# A nanobody against a phosphopantetheine-binding protein

Our target is a phosphopantetheine-binding protein from Actinomycetes: MSDDTGSAIDALDAAEFPLTRESVVADIAEVLGVERQAVTGGTDLIDHGLDSIRTMYLVEKWQALGVDIQFFDLVDDSTVDGWWRALEAKMKDGGGES

Our starting binder is this nanobody: QVQLVESGGGSAQPGGSLRLSCAVSGSLSNFVVVGWFRQAPGKQRELVARIASYNGYANYADSVKGRFTISRDNGWNTVYLQSNSLKPEDSAVYYCNVLDFPSPSTGPLHYWGQGTQVTVSS

Predicted structure:
């Protein structure tokens, strides 16, 4: 059974997640003051100048987008891949418990 | 400078509807989250709904899910809250809020409207 209720408009309005890997990398590159190409999955964010103030800016930005991410979720793995995994997990869990 | 002006508040019967509007003026960045908060007497201000500028992703408080819808016009000049199936517990002052993320050096910028009263009679 096919129907047309799943239009392209619904797909655009119903973005499944508030963040993408690309948008997260762009946010990180902005706070580090580097081009996006310089940010790889293994990049150690602390060694590249990310401090607590800039980290909290990112956390606040991502929280404002509806992601239940906390500073604690990010401290154990300070690589880009580590942060993306933490964010992705929070978006898939639907929030409420962390 | 950014200014927010709410309108559309008023009185409603239970089960009724109101459409709140927030007119946004001034310069905002590409990363903006617009929200509606409410505060009833003796209660803390609470989030009702938020919508993100970059992809239109919206989220809602559990207490209003399925009854309220946040939306915006194409230019993001006006953000709306369509409030259906109103209940007496929805009575509150409703505030428009804009959270703007222009850069890490500027930091997040918060803007609030003056609020609009919604009163649902029993």
């Amino acid at each position: 059974m096919s129907d047309d209720t799943g239009s392209a408009i619904d797909a655009l309005d119903a973005a499944e997640f508030p963040l993408t890997r690309e948008s997260v990398v762009a946010d990180i590159a902005e706070v580090l003051g580097v081009e996006r190409q310089a940010v790889t999955g293994g990049t150690d964010l602390i060694d590249h100048g990310l401090d607590s103030i800039r980290t909290m800016y990112l956390v606040e930005k991502w929280q404002a987008l509806g992601v239940d991410i906390q500073f604690f979720d990010l401290v154990d793995d300070s690589t880009v891949d580590g942060w993306w995994r933490a964010l992705e997990a929070k978006m898939k869990d639907g929030g409420g418990e962390s | 400078q950014v200014q927010l002006v709410e309108s559309g508040g008023g009185s409603a019967q239970p089960g009724g509807s109101l459409r709140l509007s927030c007119a946004v003026s001034g310069s905002l960045s590409n990363f903006v989250v617009v929200g509606w908060f409410r505060q009833a007497p003796g209660k803390q201000r609470e989030l009702v709904a938020r919508i993100a500028s970059y992809n239109g992703y919206a989220n809602y408080a559990d207490s209003v899910k399925g009854r309220f819808t946040i939306s915006r016009d194409n230019g993001w000049n006006t953000v709306y809250l369509q409030s259906n199936s109103l209940k007496p517990e929805d009575s509150a002052v409703y505030y428009c809020n804009v959270l703007d993320f222009p850069s890490p050096s500027t930091g997040p910028l918060h803007y609030w409207g003056q609020g609009t009263q919604v009163t649902v009679s029993s």

The site combines a helical surface, including target Tyr57, Glu60, Lys61 and Ala64, with a target loop running through Ala15 to Pro18. The binder's CDR3 lies on the helical surface, while CDR2 reaches the loop. Numbering is sequential along each chain, with no antibody scheme, and both partners have a Tyr57.

Every structure and binding change here is computed, and none is measured in the lab. Each step makes replacements in the best design so far, which I call the parent.

## The CDR2 and CDR3 footprint

Step 1 is p.Tyr54Phe/p.Tyr57Arg, and the model says it greatly weakens the interface. In the parent, binder Tyr57 lies along target Ala15, Glu16, Phe17 and Pro18, while binder Tyr54 only grazes that proline. The variant has no reliable placement. Arginine may be a poor substitute for a ring here, but the two replacements cannot be separated.

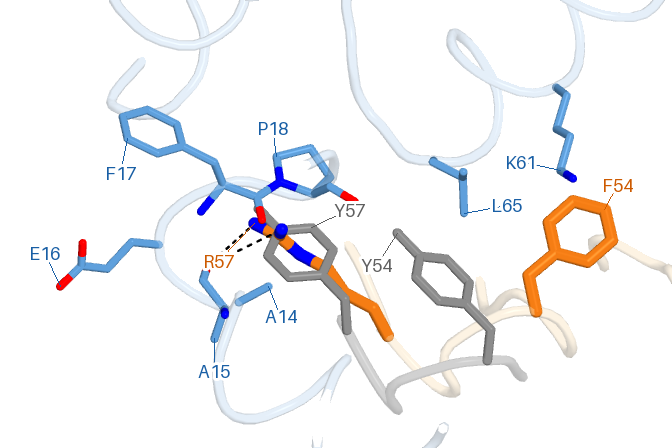
Here is p.Tyr54Phe/p.Tyr57Arg near target Ala15 to Pro18, with old side chains gray, new ones orange and target residues blue. Only one of the repeated predictions is pictured each time, with dashes for its possible hydrogen bonds; the text follows the consensus of the predictions, so the two can differ.

Step 2 is p.Phe101Thr, and my prediction is much weaker binding. Binder Phe101 rests against target Tyr57, Glu60, Lys61 and Ala64, a spacing that puts them along one side of a helix. With threonine, the model cannot settle on a complex. I infer that a small polar side chain leaves too much of this surface uncovered.

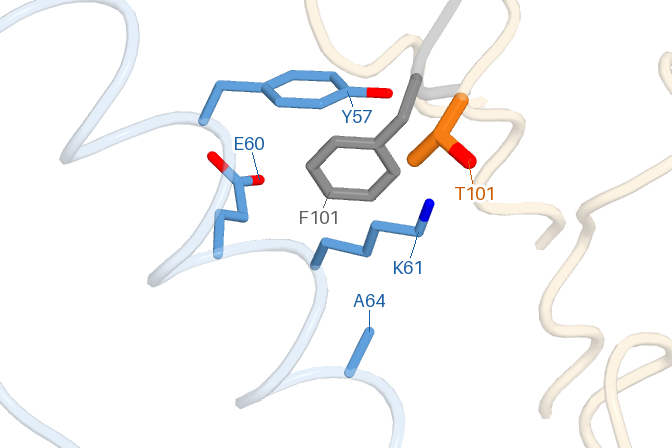
This is p.Phe101Thr among target Tyr57, Glu60, Lys61 and Ala64.

The thing to know about step 3, p.Arg50Lys/p.Ser103Leu, is that it sharply weakens the predicted interaction. Binder Arg50 touches target Ala64, and binder Ser103 makes a backbone hydrogen bond to target Tyr57. Lysine keeps the charge but changes the shape, while leucine adds bulk. Without a dependable structure for the variant, either could be responsible.

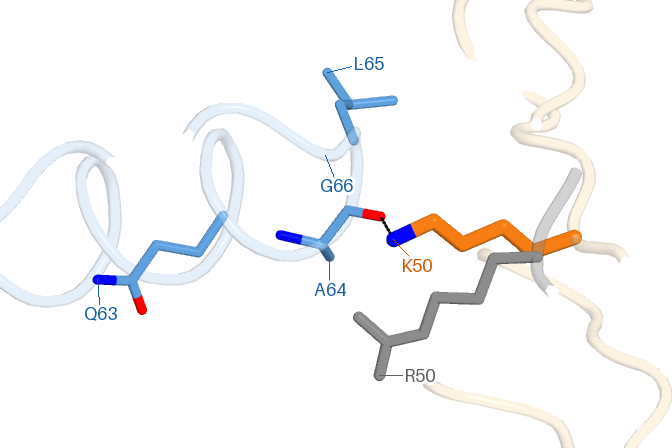
We see p.Arg50Lys beside target Gln63, Ala64, Leu65 and Gly66.

For step 4, p.Ser103Phe/p.His110Asp, the computed verdict is strongly destabilizing for binding. The parent has hydrogen bonds from the backbone of binder Ser103 to target Tyr57 and from binder His110 to target Glu60. The variant's placement is uncertain. Aspartate could repel that glutamate, and phenylalanine could crowd CDR3.

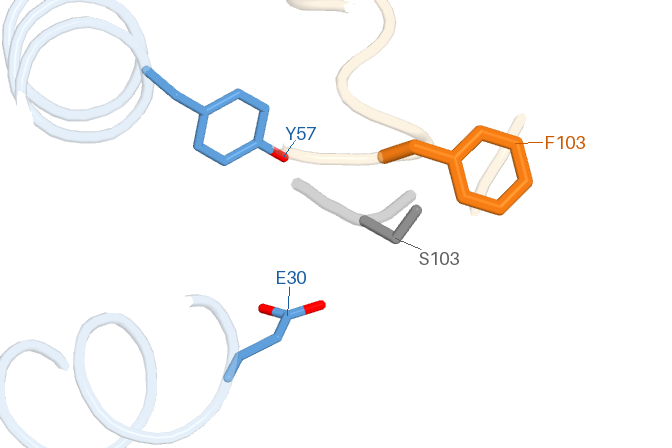
This view shows p.Ser103Phe with target Glu30 and Tyr57.

## Around target Glu60 and Lys61

In step 5, the model says p.Phe31Leu weakens the interface severely. Binder Phe31, in CDR1, leans on target Lys61, and leucine yields no convincing complex. Both side chains are hydrophobic, so in this parent shape or reach may matter more than hydrophobicity alone.

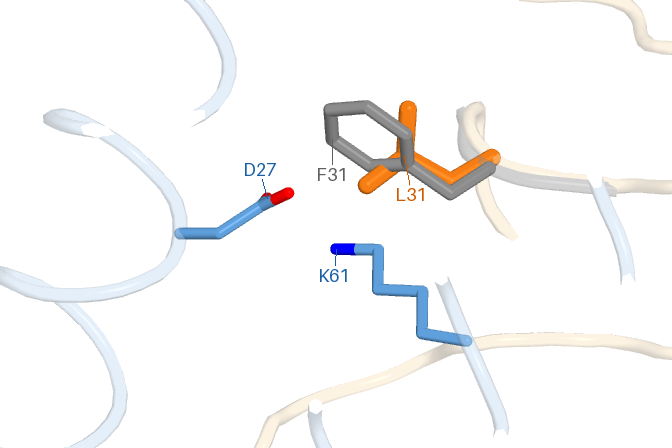
The p.Phe31Leu variant is laid onto the parent's pose, near target Asp27 and Lys61.

For step 6, p.Phe101Val/p.Pro104Arg, I expect far weaker binding. Besides shrinking the side chain at binder 101, it removes a proline that sits against target Glu30, Val31 and Tyr57. No trustworthy arrangement emerges. Proline restricts the backbone, so CDR3 may lose both contact surface and shape.

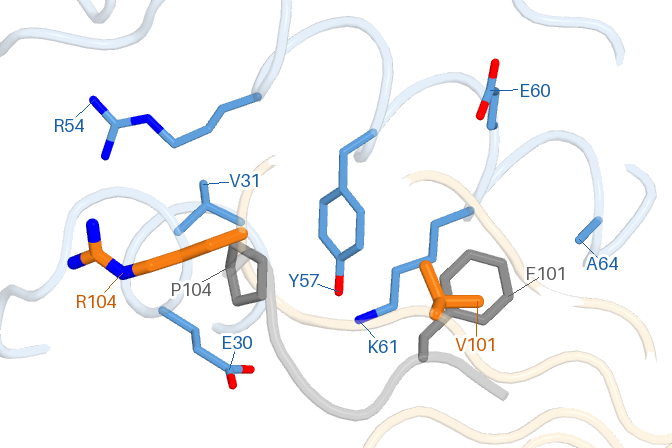
Here p.Phe101Val/p.Pro104Arg appears with target Val31, Arg54, Tyr57, Glu60 and Lys61.

What to know about step 7, p.Ala52Gly/p.His110Phe, is that the modelled interaction becomes much weaker. Binder Ala52 only brushes target Leu65, whereas binder His110 hydrogen-bonds to target Glu60. The new contacts are unresolved. Phenylalanine cannot make that bond, though glycine might also loosen CDR2.

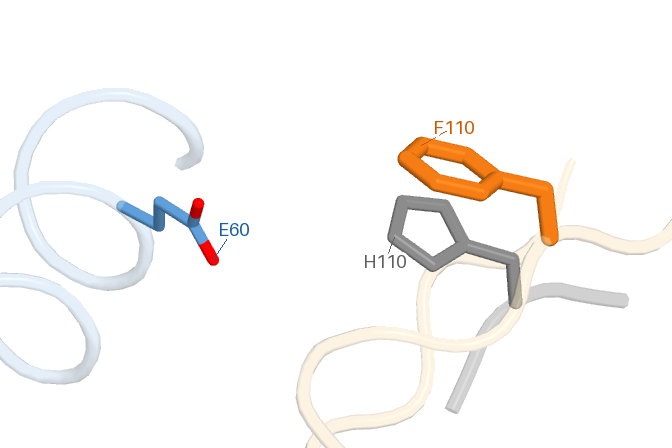
This is p.His110Phe beside target Glu60.

Step 8 brings p.Phe101Asp, and the predicted verdict is heavily destabilizing. The model finds no secure placement. Where the binder's ring meets target Tyr57 and Glu60, we would have a short acid, plausibly adding charge repulsion to the lost packing.

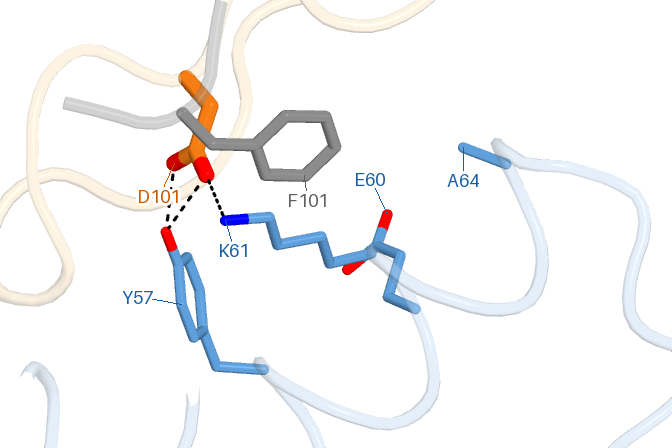
We see p.Phe101Asp with target Tyr57, Glu60, Lys61 and Ala64.

In step 9, the model says p.Ser103Ile greatly weakens the interface. Binder Ser103 bonds to target Tyr57 through backbone atoms, which isoleucine also has, yet no reliable complex results. Since this replacement comes alone, I infer that the position tolerates bulk poorly, which also fits the leucine and phenylalanine variants.

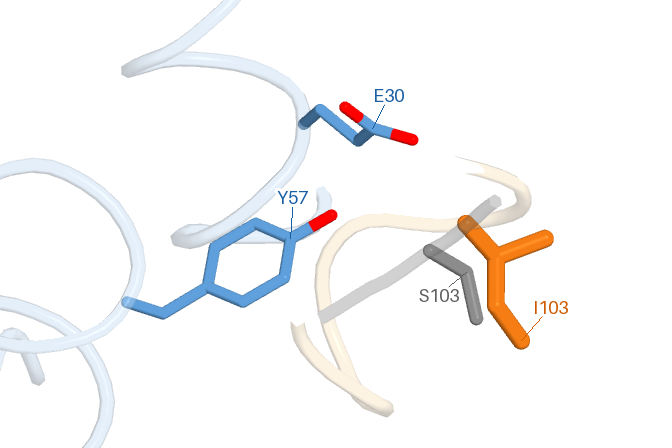
The p.Ser103Ile variant is overlaid on the parent's pose, near target Glu30 and Tyr57.

Step 10 is p.Phe101Ile, and my prediction is much weaker binding. The parent's packing along target Tyr57 to Ala64 gives way to an uncertain placement. Isoleucine is thoroughly hydrophobic, so the likely requirement is phenylalanine's flat shape and reach.

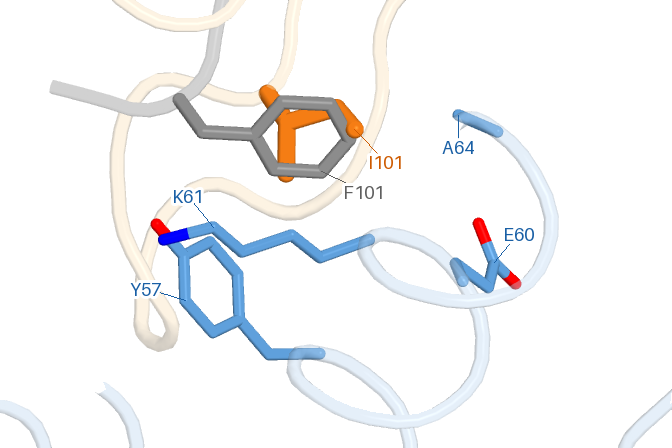
This view shows p.Phe101Ile among target Tyr57, Glu60, Lys61 and Ala64.

## The target loop and the CDR3 turn

The point about step 11, p.Asn55Tyr/p.Gly107Ala, is that it sharply weakens the computed interaction. Binder Asn55 rests on target Ala15, and binder Gly107 skims target Tyr57. The variant cannot be placed with confidence. Tyrosine may crowd the target loop, or alanine may disfavor a bend that glycine allows.

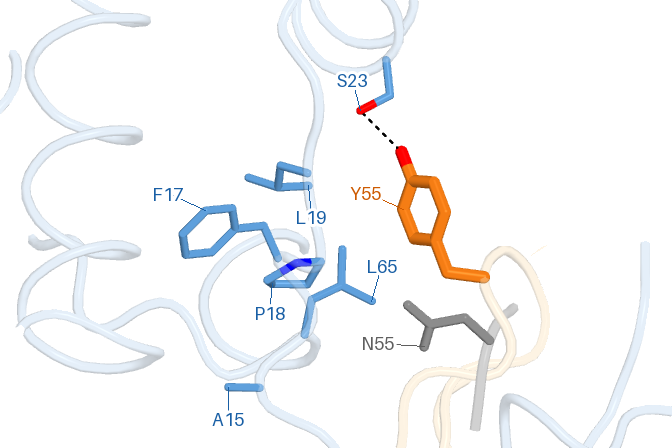
Here is p.Asn55Tyr near target Ala15, Phe17, Pro18 and Leu19.

For step 12, p.Tyr57Ser/p.Pro104Arg, the modelled verdict is strongly destabilizing. The binder gives up both its ring along target Ala15 to Pro18 and its proline against target Val31 and Tyr57, and no clear binding arrangement remains. Separate patches change together, so I cannot divide the cost.

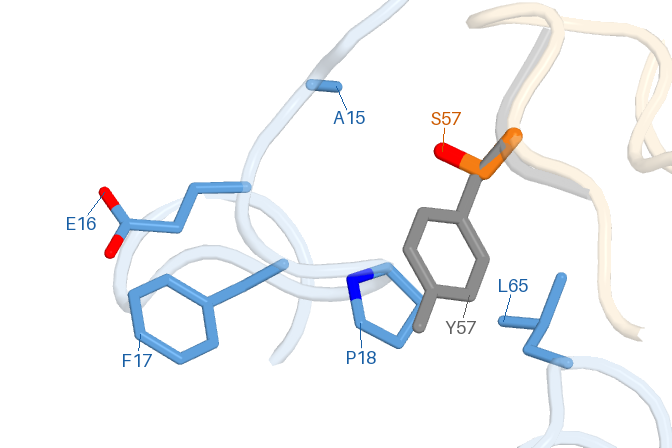
We see p.Tyr57Ser, with the variant laid onto the parent's pose, beside target Ala15 to Pro18.

In step 13, the model says p.Leu99Ile/p.Ser103Gly strengthens the interface. Binder Ile99 touches target Ala64 more lightly than leucine does, Gly103 keeps the backbone hydrogen bond to target Tyr57, and binder Pro104 gains contact with target Arg54. Glycine may let the turn settle more comfortably, consistent with the trouble bulky residues bring there, but neither replacement is tested alone. Both carry forward into the new parent.

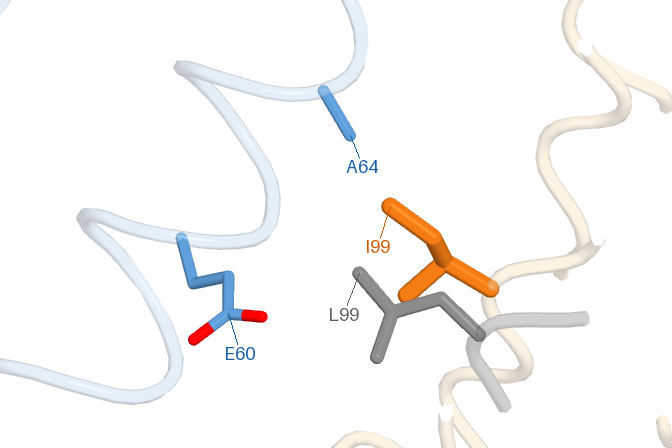
This is p.Leu99Ile with target Glu60 and Ala64.

## Around target Asp27 and Arg54

For step 14, p.Tyr54Glu, I expect stronger binding. In the current parent, binder Tyr54 lies against target Ser23 and Leu65. Glutamate instead sits near target Asp27, where like charges should repel, so the contacts do not explain the gain. This variant becomes the parent.

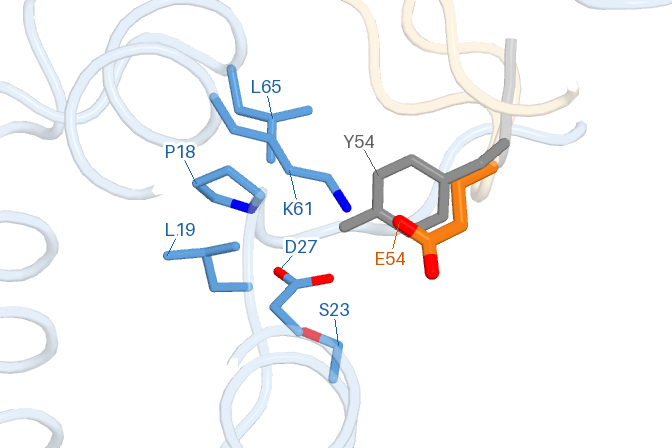
Here p.Tyr54Glu appears with target Ser23, Asp27, Lys61 and Leu65.

The thing to know about step 15, p.Phe31Met/p.Ser105Glu, is that it strengthens the predicted interaction. Binder Ser105 has no consistent partner, whereas Glu105 forms a salt bridge with target Arg54. Binder Met31 gives up the phenylalanine's packing on target Lys61 and Leu65, and neighboring binder Val32 takes it over. Binder Asn55 also gains a hydrogen bond to the backbone of target Phe17, while binder Pro108 loses contact with target Tyr57.

The charge pair is an appealing explanation, and Val32 may be why losing the ring is tolerated here, unlike in step 5. Still, the credit belongs to the pair of replacements, and both enter the parent.

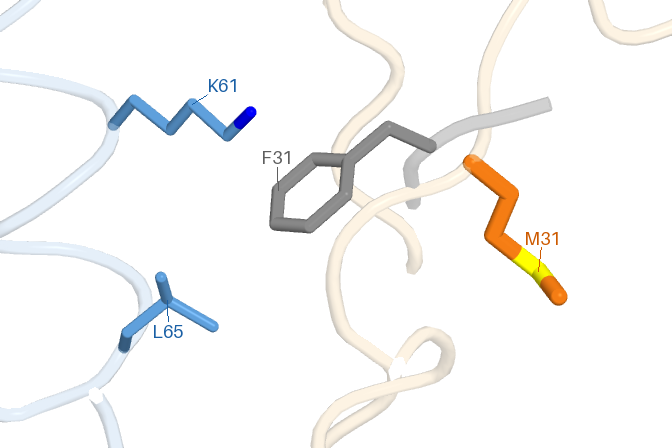
This view shows p.Phe31Met beside target Lys61 and Leu65.

Step 16 brings p.Val33Tyr/p.Pro104Tyr, and the computed verdict is heavily destabilizing. Binder Tyr33 still touches target Ala64. Binder Tyr104 keeps proline's contacts with target Val31, Arg54 and Tyr57, and even hydrogen-bonds to that arginine. But the binder shifts, and its Glu105 salt bridge disappears. The larger rings may push it away from a better overall fit.

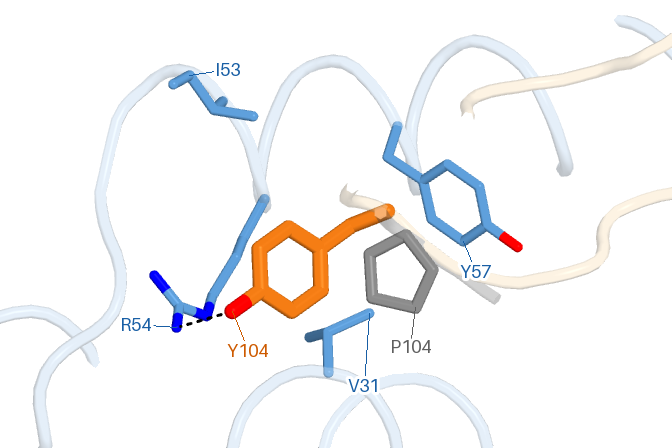
We see p.Pro104Tyr among target Val31, Ile53, Arg54 and Tyr57.

## Where the target helix meets the loops

In step 17, the model says p.Tyr57Arg/p.Phe101Trp severely weakens the interface. The parent's rings cover the target loop and helix respectively, and the variant has no dependable placement. Tryptophan may be too large, but the arginine also appears in step 1 and could account for the loss itself.

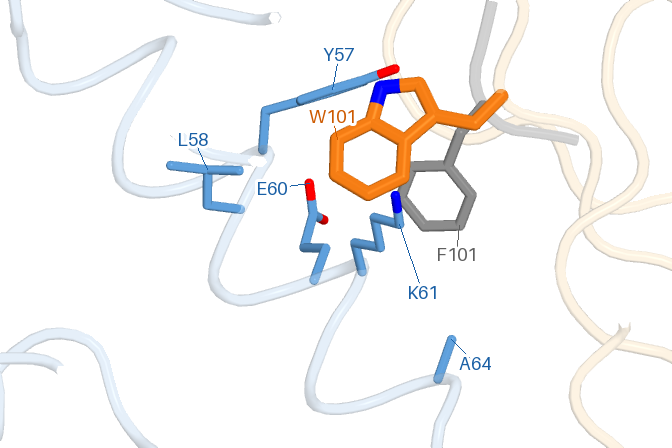
Here is p.Phe101Trp, with the variant overlaid on the parent's pose, near target Tyr57, Glu60, Lys61 and Ala64.

Step 18 is p.Arg50Trp, and my prediction is far weaker binding. Binder Arg50 now lies against target Leu65 and Gly66, at the helix end. With tryptophan, no convincing complex forms in the model. A rigid ring system may not fit where a slender, flexible side chain does, or arginine's charged tip may matter.

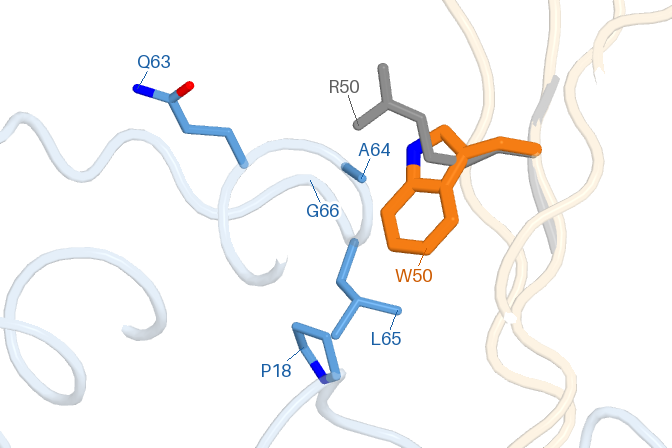
The p.Arg50Trp variant is laid onto the parent's pose, near target Ala64, Leu65 and Gly66.

The point about step 19, p.Tyr57Asp, is that it greatly weakens the modelled interaction. Binder Tyr57 spans target Ala15 to Pro18, but aspartate just reaches the proline. The binder moves, bringing its Met31 against target Lys61 and its Glu54 into a salt bridge with that lysine. It loses its Val32 packing and the bond from its Asn55 to target Phe17. This lone replacement suggests that the tyrosine holds the surrounding interface in register.

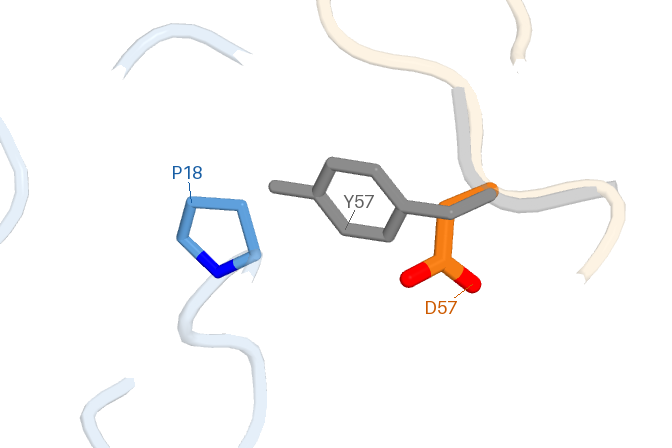
This is p.Tyr57Asp beside target Pro18, with the old binder laid onto the new pose.

## What this surface asks of a binder

The best design comes from step 15 and carries p.Phe31Met/p.Tyr54Glu/p.Leu99Ile/p.Ser103Gly/p.Ser105Glu. Its interface is confidently modelled and predicted to be far better than the starting one.

Here is its sequence: QVQLVESGGGSAQPGGSLRLSCAVSGSLSNMVVVGWFRQAPGKQRELVARIASENGYANYADSVKGRFTISRDNGWNTVYLQSNSLKPEDSAVYYCNVIDFPGPETGPLHYWGQGTQVTVSS

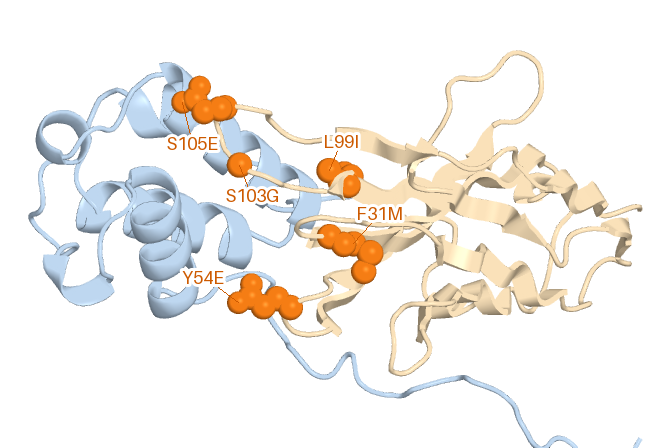
The whole final complex has the target in pale blue, the binder in pale orange and side chains that differ from the start as orange spheres.

The predictions favor aromatic anchors on both parts of the site: binder Phe101 on the helix from target Tyr57 to Ala64, and binder Tyr57 along target Ala15 to Pro18. Around them, they favor keeping binder Val32 and Val33 as compact hydrophobic contacts, Arg50 at the target's helix end, and Asn55 for hydrogen bonds to the target loop's backbone.

In CDR3, they favor a tiny residue at 103, proline at 104 and an acid at 105 facing target Arg54, although Gly103 and Glu105 are supported only alongside Ile99 and Met31 respectively. Glutamate is also favored at binder 54, for reasons the contacts leave open.

They disfavor small, branched or acidic substitutes for binder Phe101, losing the ring at 57, bulk at 103, tryptophan at 50, and tyrosines together at 33 and 104. They also favor preserving the overall fit, since an extra hydrogen bond or salt bridge does not rescue either variant in which the binder shifts.